The target is a GFA family protein from Alphaproteobacteria.

Target sequence: MERTAICCCGSLRVKVRGEPLRVVVCHCFQCQRRTGSVFSDNANFQRAQMIAVEGETKTFTRATERGGRMTFHFCPRCGSSVYWDFSLDPLTVGIAVGAFADPGFAKPVRSLFGVSRHHWVPDVEGAEAYLADQHGPRE

Starting binder sequence: VEKYLEYIRESKTPADAVMDFFDYIPYDAEGLSEEEKLAAMEEALEIFNNGGSIEDLEALLLEVQ

Here is the predicted structure of the unmutated complex.
């Protein structure tokens, strides 16, 4: 099964084959700032599952607290951040679930940074919830 | 390493176990060089892509620690 993640204006398109390895919600402030939403919904794929990238991209790279660098690929025309990679895990890629525009997309199984979750946002039913990243305590 | 062995054992799918393996290797496999870390992650994906089980991924984690 093939799916295409698309930026807001349609020019940046990322095609993947198969199902994601894991879908994760993150409530951290960096994810909130990046998306302009109250959380991010992220799908992890093997890099080999990403079979095409079409359209122009720009990047933003930042260091993370635990080491390594995140590189976010966004559409230079509309600004949508569609996919990213992480220097310490070069075999996977993260893709914004919202860019698939598919309400039937796989449900999150993990929720990170509950300490900064907006109080009105409910927990994801059945997901493993963490107070911060996955290396720390669960809720 | 014991926390991640438990995470892998309790994973609901082999895909989750792969991602738990990837949560451990970059940060906590202190006895491995960067090249060995990458090789371990490549082996985990090969196991998964060939239809490997959660138990196979647990065994790999025990081997590389």
């Amino acid at each position: 099964m093939e799916r295409t993640a698309i930026c807001c204006c349609g020019s940046l398109r990322v095609k993947v084959r198969g199902e994601p390895l894991r879908v994760v919600v993150c409530h951290c402030f960096q994810c909130q700032r990046r998306t302009g939403s109250v959380f991010s919904d992220n799908a992890n794929f093997q890099r080999a599952q990403m079979i095409a990238v079409e359209g122009e991209t720009k990047t933003f790279t930042r260091a993370t607290e635990r080491g390594g660098r995140m590189t976010f690929h966004f559409c230079p025309r509309c600004g949508s951040s569609v996919y990213w990679d992480f220097s310490l895990d070069p075999l996977t890629v993260g893709i914004a679930v919202g860019a698939f525009a598919d309400p039937g997309f796989a449900k999150p199984v993990r929720s990170l940074f509950g300490v900064s979750r907006h109080h009105w946002v409910p927990d994801v039913e059945g997901a493993e919830a963490y107070l911060a990243d996955q290396h720390g305590p669960r809720e | 390493v014991e926390k991640y062995l438990e995470y892998i054992r309790e994973s609901k799918t082999p895909a989750d176990a792969v991602m738990d393996f990837f949560d451990y290797i970059p940060y906590d496999a202190e006895g491995l060089s960067e090249e060995e870390k990458l090789a371990a992650m490549e082996e985990a994906l090969e196991i998964f892509n060939n239809g490997g089980s959660i138990e196979d991924l647990e065994a790999l984690l025990l081997e590389v620690q």

All structures and outcomes here come from comparing computer predictions, and none has been measured.

The first mutant combines Y4W, P26L, Y27K and E42Q, and is predicted to bind far more weakly than the starting design, which remains the template. The binder's original Tyr27, on helix 2, rests against target Arg66, Phe86, Leu88 and His135. Lysine removes that ring and may bring positive charge near the arginine, but the mutant cannot be placed reliably enough to check.

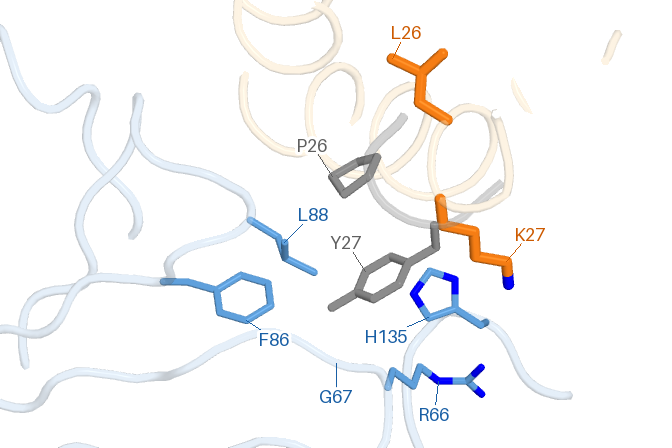
Y27K and P26L overlaid on the template's pose, with old side chains gray, new ones orange, and target residues, including Arg66, Phe86 and Leu88, blue. These views use one predicted model apiece and draw its polar contacts as dashes; the text goes by what most predictions agree on, which may be fewer bonds.

With P26F, E42Q, L45I and F48N, predicted binding is about the same, so the template stays. On helix 2, Phe26 extends proline's contact with target Leu88 to Phe86 and Asp89. Helix 3 loosens its hold on target Leu21 and Leu91, however, and binder Asp23 loses its salt bridges. The gains and losses may cancel.

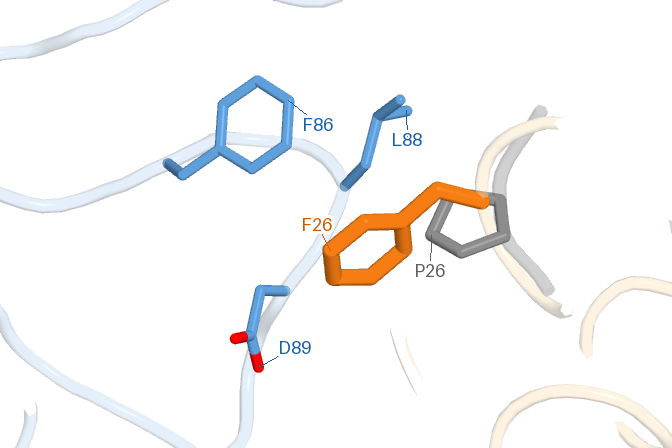
P26F beside target Phe86, Leu88 and Asp89.

Y7L and F22H together are expected to enhance affinity, and both enter the template. On helix 2, His22 gives up phenylalanine's contact with target Thr92 but stays against Asp89 and Leu91, now hydrogen bonding to the aspartate. A polar ring plausibly suits this half-charged, half-greasy patch. Leu7, on helix 1, only grazes the target, as the tyrosine did, though its contribution cannot be separated.

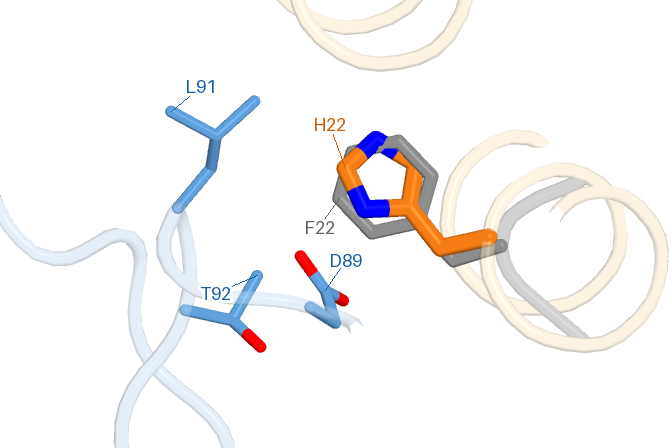
F22H among target Asp89, Leu91 and Thr92.

The mutant carrying A15G, D16S, P26K and E46D is predicted to bind more tightly and becomes the template. On helix 2, Ser16 hydrogen bonds to target Arg22, which the aspartate hardly reached. Binder Lys26 lies across target Phe86, Leu88 and Asp89, a reasonable setting for a long hydrocarbon stem with a positive tip. Binder Gly15 keeps little of alanine's contact with target Leu21, and position 46 has no lasting partner either way.

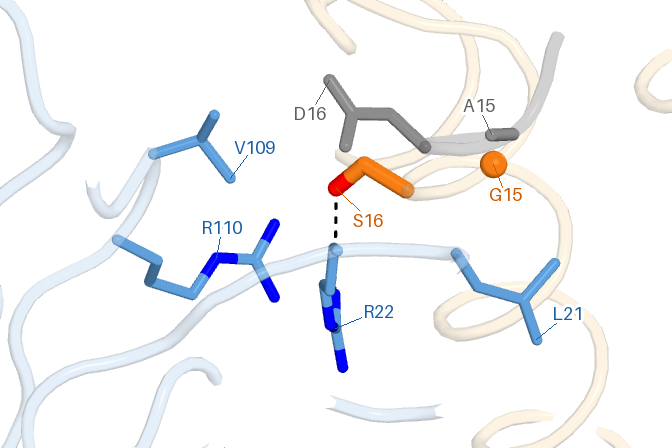
D16S and A15G near target Leu21, Arg22 and Val109.

K12R, H22W, E42F and F48L are predicted to destabilize the complex and are set aside. Binder Trp22 reaches target Leu21, Leu91 and Thr92 but forfeits the hydrogen bond to Asp89. On helix 3, Leu48 only brushes target Leu21, where phenylalanine sat snugly, and helix 1 loses contacts with target His135.

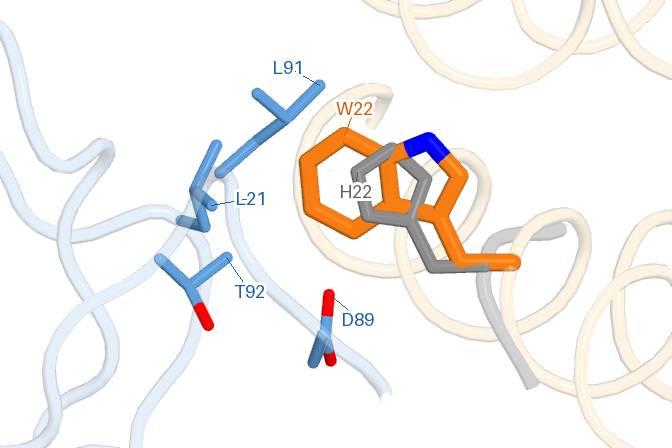
H22W with target Leu21, Asp89, Leu91 and Thr92.

A large drop in affinity is expected from K12Y, K26E and E42D, so none is kept. Binder Glu26 still lies against target Phe86 and Leu88 but no longer meets Asp89, perhaps because like charges repel. The binder's loop residue Tyr12 finds no stable partner, while its Asp42 preserves the contact with target Leu91.

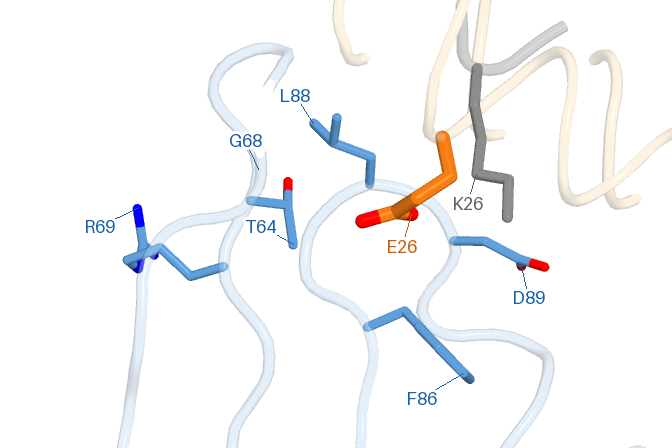
K26E facing target Phe86, Leu88 and Asp89.

S16E, H22I and K26T are predicted to be tolerated, with no gain to displace the template. Binder Thr26 covers the same target residues as lysine, and Ile22 touches target Asp89 without hydrogen bonding. Binder Glu16 trades target Arg22 for contact with Val109 and a backbone hydrogen bond to Leu21. A positive charge at position 26 therefore seems optional.

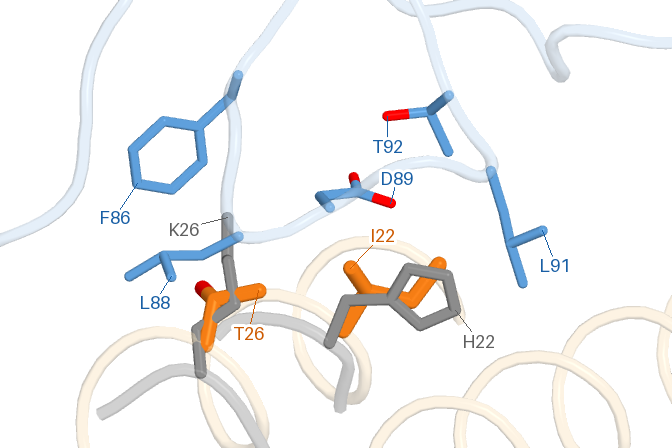
K26T and H22I alongside target Phe86, Leu88, Asp89 and Leu91.

Pairing D20V with F48L gives a mutant predicted to bind much worse, and it is discarded. The template's Asp20, on helix 2, forms salt bridges with target Arg22 and Arg110, which valine cannot do. That loss is a plausible cause, but the ring against target Leu21 disappears too, and the mutant's binding geometry is uncertain.

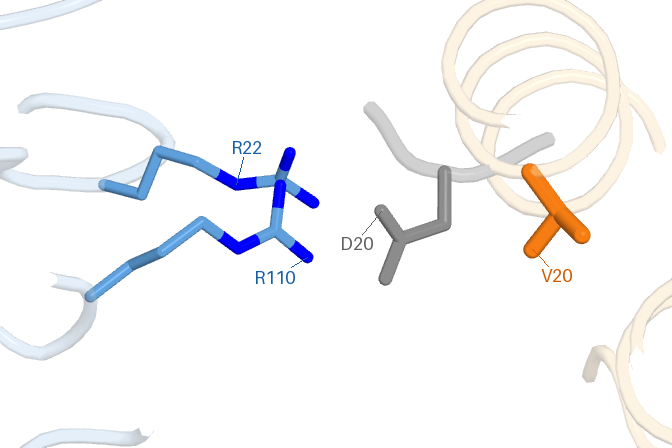
D20V opposite target Arg22 and Arg110.

G15I, M19Q, D23V and E42P are predicted to be severely damaging and go no further. No dependable arrangement emerges, so only the template offers clues. Its Met19 nestles against target Leu21, Arg22 and Asn44, and its Asp23 hydrogen bonds to target Gln134. Glutamine makes the former more polar, valine cannot form that bond, and proline may distort helix 3.

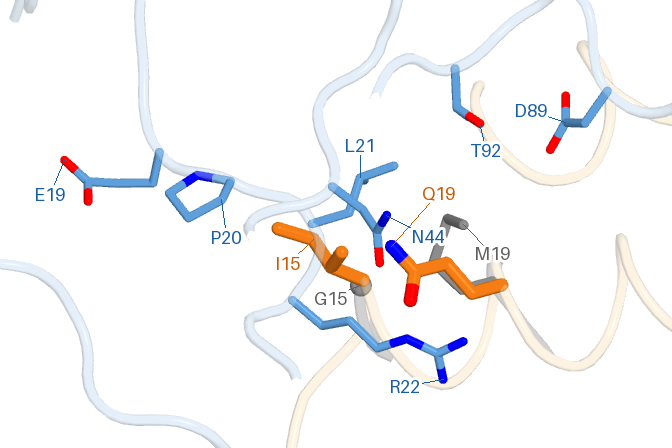
M19Q and G15I overlaid on the template's pose, near target Leu21, Arg22 and Asn44.

The combination of S16N, M19L and K26Y is expected to reduce affinity sharply, leaving the template unchanged. The contacts explain little here. Binder Asn16 and Leu19 keep their predecessors' partners, while Tyr26 exchanges contact with target Phe86 for a hydrogen bond to the Leu88 backbone. Branched leucine may fit less well than flexible methionine.

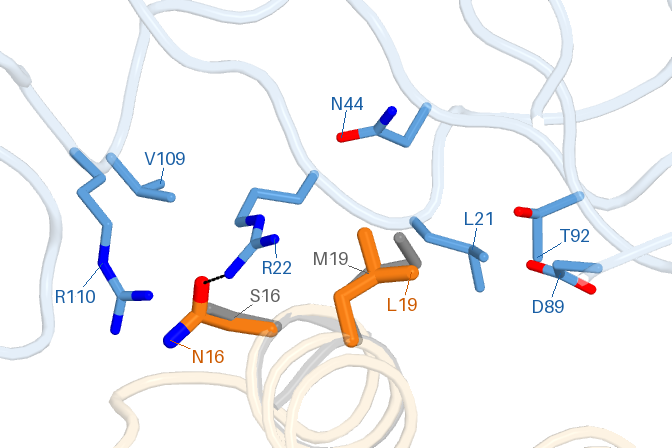
M19L and S16N beside target Leu21, Arg22 and Asn44.

K3A with D20L is predicted to destabilize the complex greatly, and neither is retained. Binder Leu20 merely skims target Arg22 and Arg110. It is close to aspartate in size but has no charge to offer them, and a new salt bridge from binder Asp23 to target Arg22 apparently cannot compensate. On helix 1, Ala3 also loses lysine's contacts with target Gln134 and His135.

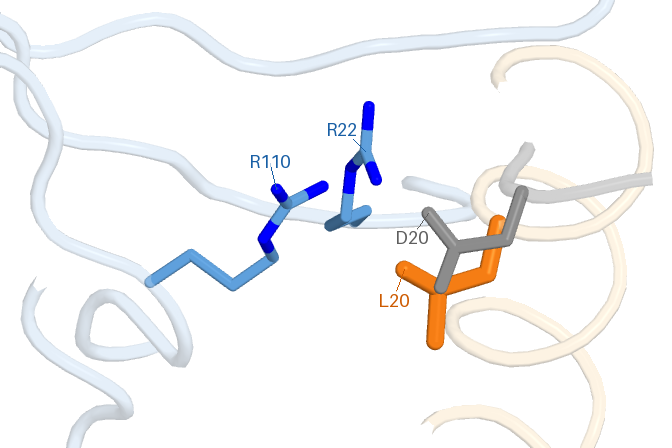
D20L next to target Arg22 and Arg110.

Much weaker binding is predicted for S16Y, M19S and N49S, so the template holds. Binder Tyr16 gains hydrogen bonds to the target backbone, and Ser49 preserves the bond to target Gln46. The short Ser19, though, touches only target Arg22, letting go of Leu21 and Asn44. New polar contacts may be a poor substitute for methionine's packing.

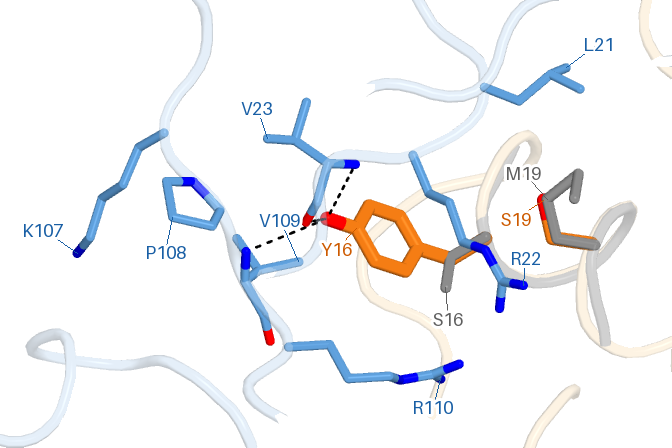
S16Y and M19S with target Leu21, Arg22, Val109 and Arg110.

E6K and H22L leave expected affinity essentially unchanged and are not adopted. Position 6, on helix 1, makes no persistent contact with either charge. Binder Leu22 only grazes target Asp89 and Thr92, which suggests that histidine's hydrogen bond is dispensable, although a new salt bridge between binder Asp28 and target Arg66 could mask a cost.

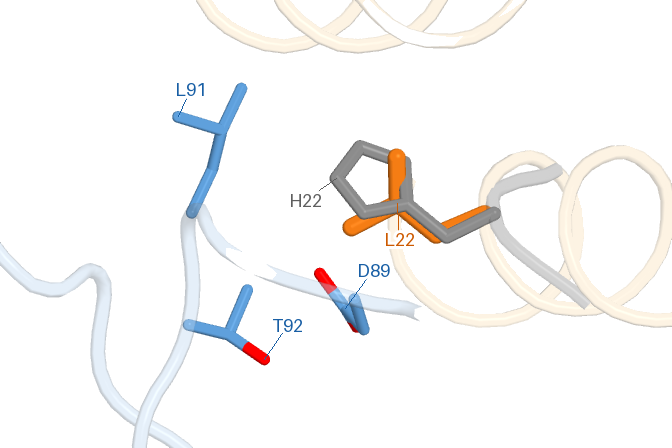
H22L near target Asp89, Leu91 and Thr92.

S11A, P14T and F48H are predicted to be advantageous, and this mutant becomes the template. Binder His48 keeps a ring against target Leu21, as phenylalanine did. Position 11 in the loop and position 14 on helix 2 have no steady partner before or after. The contacts do not explain the gain, which might reflect how helix 2 is positioned.

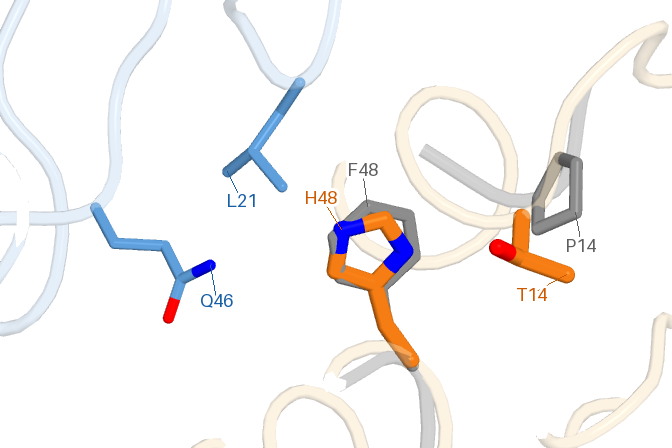
F48H and P14T, shown with target Leu21 and Gln46.

With K3A and H22R, the binder is predicted to bind worse, and both are dropped. Its Arg22 looks well matched, forming a salt bridge with target Asp89 and a hydrogen bond with Thr92. Yet binder Met41 loses contact with that aspartate, and Ala3 no longer reaches target His135. Either mutation could be responsible.

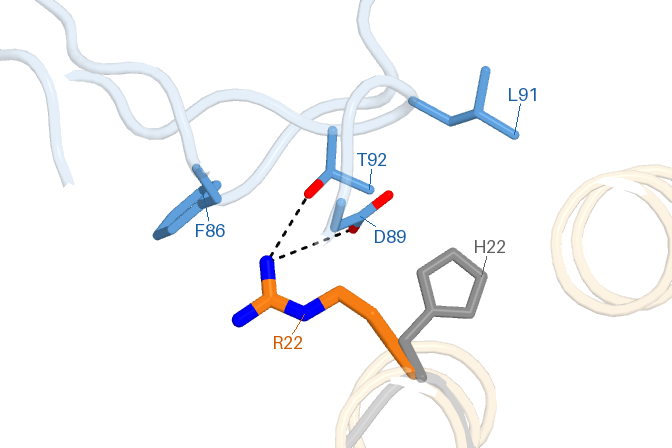
H22R among target Phe86, Asp89, Leu91 and Thr92.

L7Y and S16D, which restore the starting residues, are expected to reduce affinity substantially and are not carried forward. In the template, Leu7 now rests on target Gln134, while Ser16 sits against target Arg22 and makes a backbone hydrogen bond with Leu21. Larger side chains might disturb this fit, but glutamate was tolerated at position 16, and without a trustworthy pose the cause is unclear.

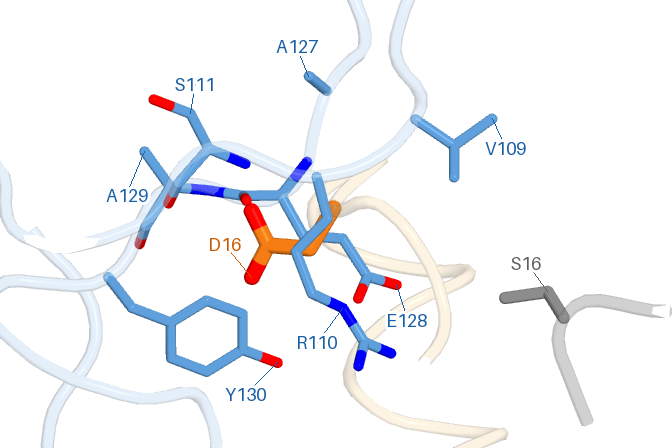
S16D overlaid on the template's pose, with target Val109, Arg110 and Glu128.

The K12E and D20F mutant is predicted to bind far more weakly, and the template stands. Phenylalanine cannot replace the salt bridges to target Arg22 and Arg110. The loop mutation also reverses the charge of binder Lys12, which hydrogen bonds to the backbone of target Gly126. Both are possible causes, though the mutant's own contacts cannot be established.

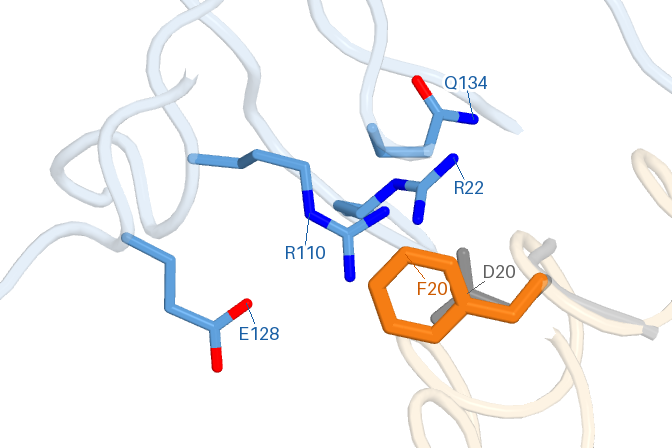
D20F overlaid on the template's pose, near target Arg22 and Arg110.

The best design overall carries Y7L, S11A, P14T, A15G, D16S, F22H, P26K, E46D and F48H, and is predicted to bind far more tightly than the starting binder, with a confidently modelled interface.

Final binder sequence: VEKYLELIREAKTTGSAVMDFHDYIKYDAEGLSEEEKLAAMEEALDIHNNGGSIEDLEALLLEVQ

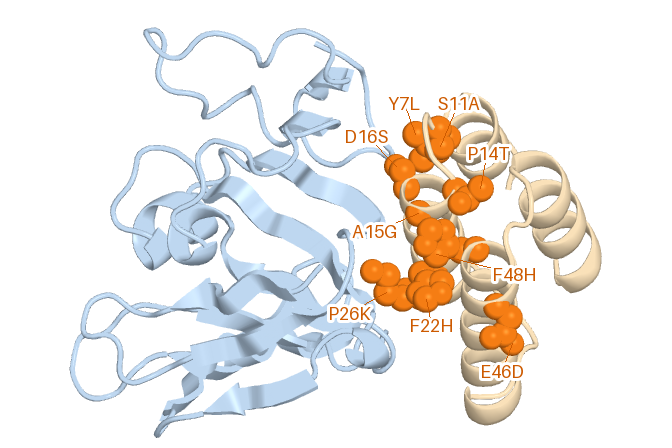
The final complex, with the target pale blue, the binder pale orange and side chains that differ from the start as orange spheres.

Against this target, the predictions favor an interface centered on binder helix 2. Keep Aspartate at position 20 to pair with target Arg22 and Arg110, and methionine at 19 to cover target Leu21, Arg22 and Asn44. Every mutant replacing either is predicted to bind much worse, though each carries other mutations too. More tentatively, the predictions favor a small serine at 16, tyrosine at 27 against target Arg66 and Phe86, and lysine or threonine at 26. Position 22 suits histidine beside target Asp89, with leucine and isoleucine apparently tolerated.

On the flanks, the favored design has Lys3 and Tyr4 against target His135, Leu7 against target Gln134, and helix 3 spanning target Leu91, Gln46 and Leu21, with histidine at 48. The choices to avoid, judging from these combined mutations, are a hydrophobic residue at 20, a shorter or more polar one at 19, an acid at 26, and trimming the binder's Lys3 to alanine.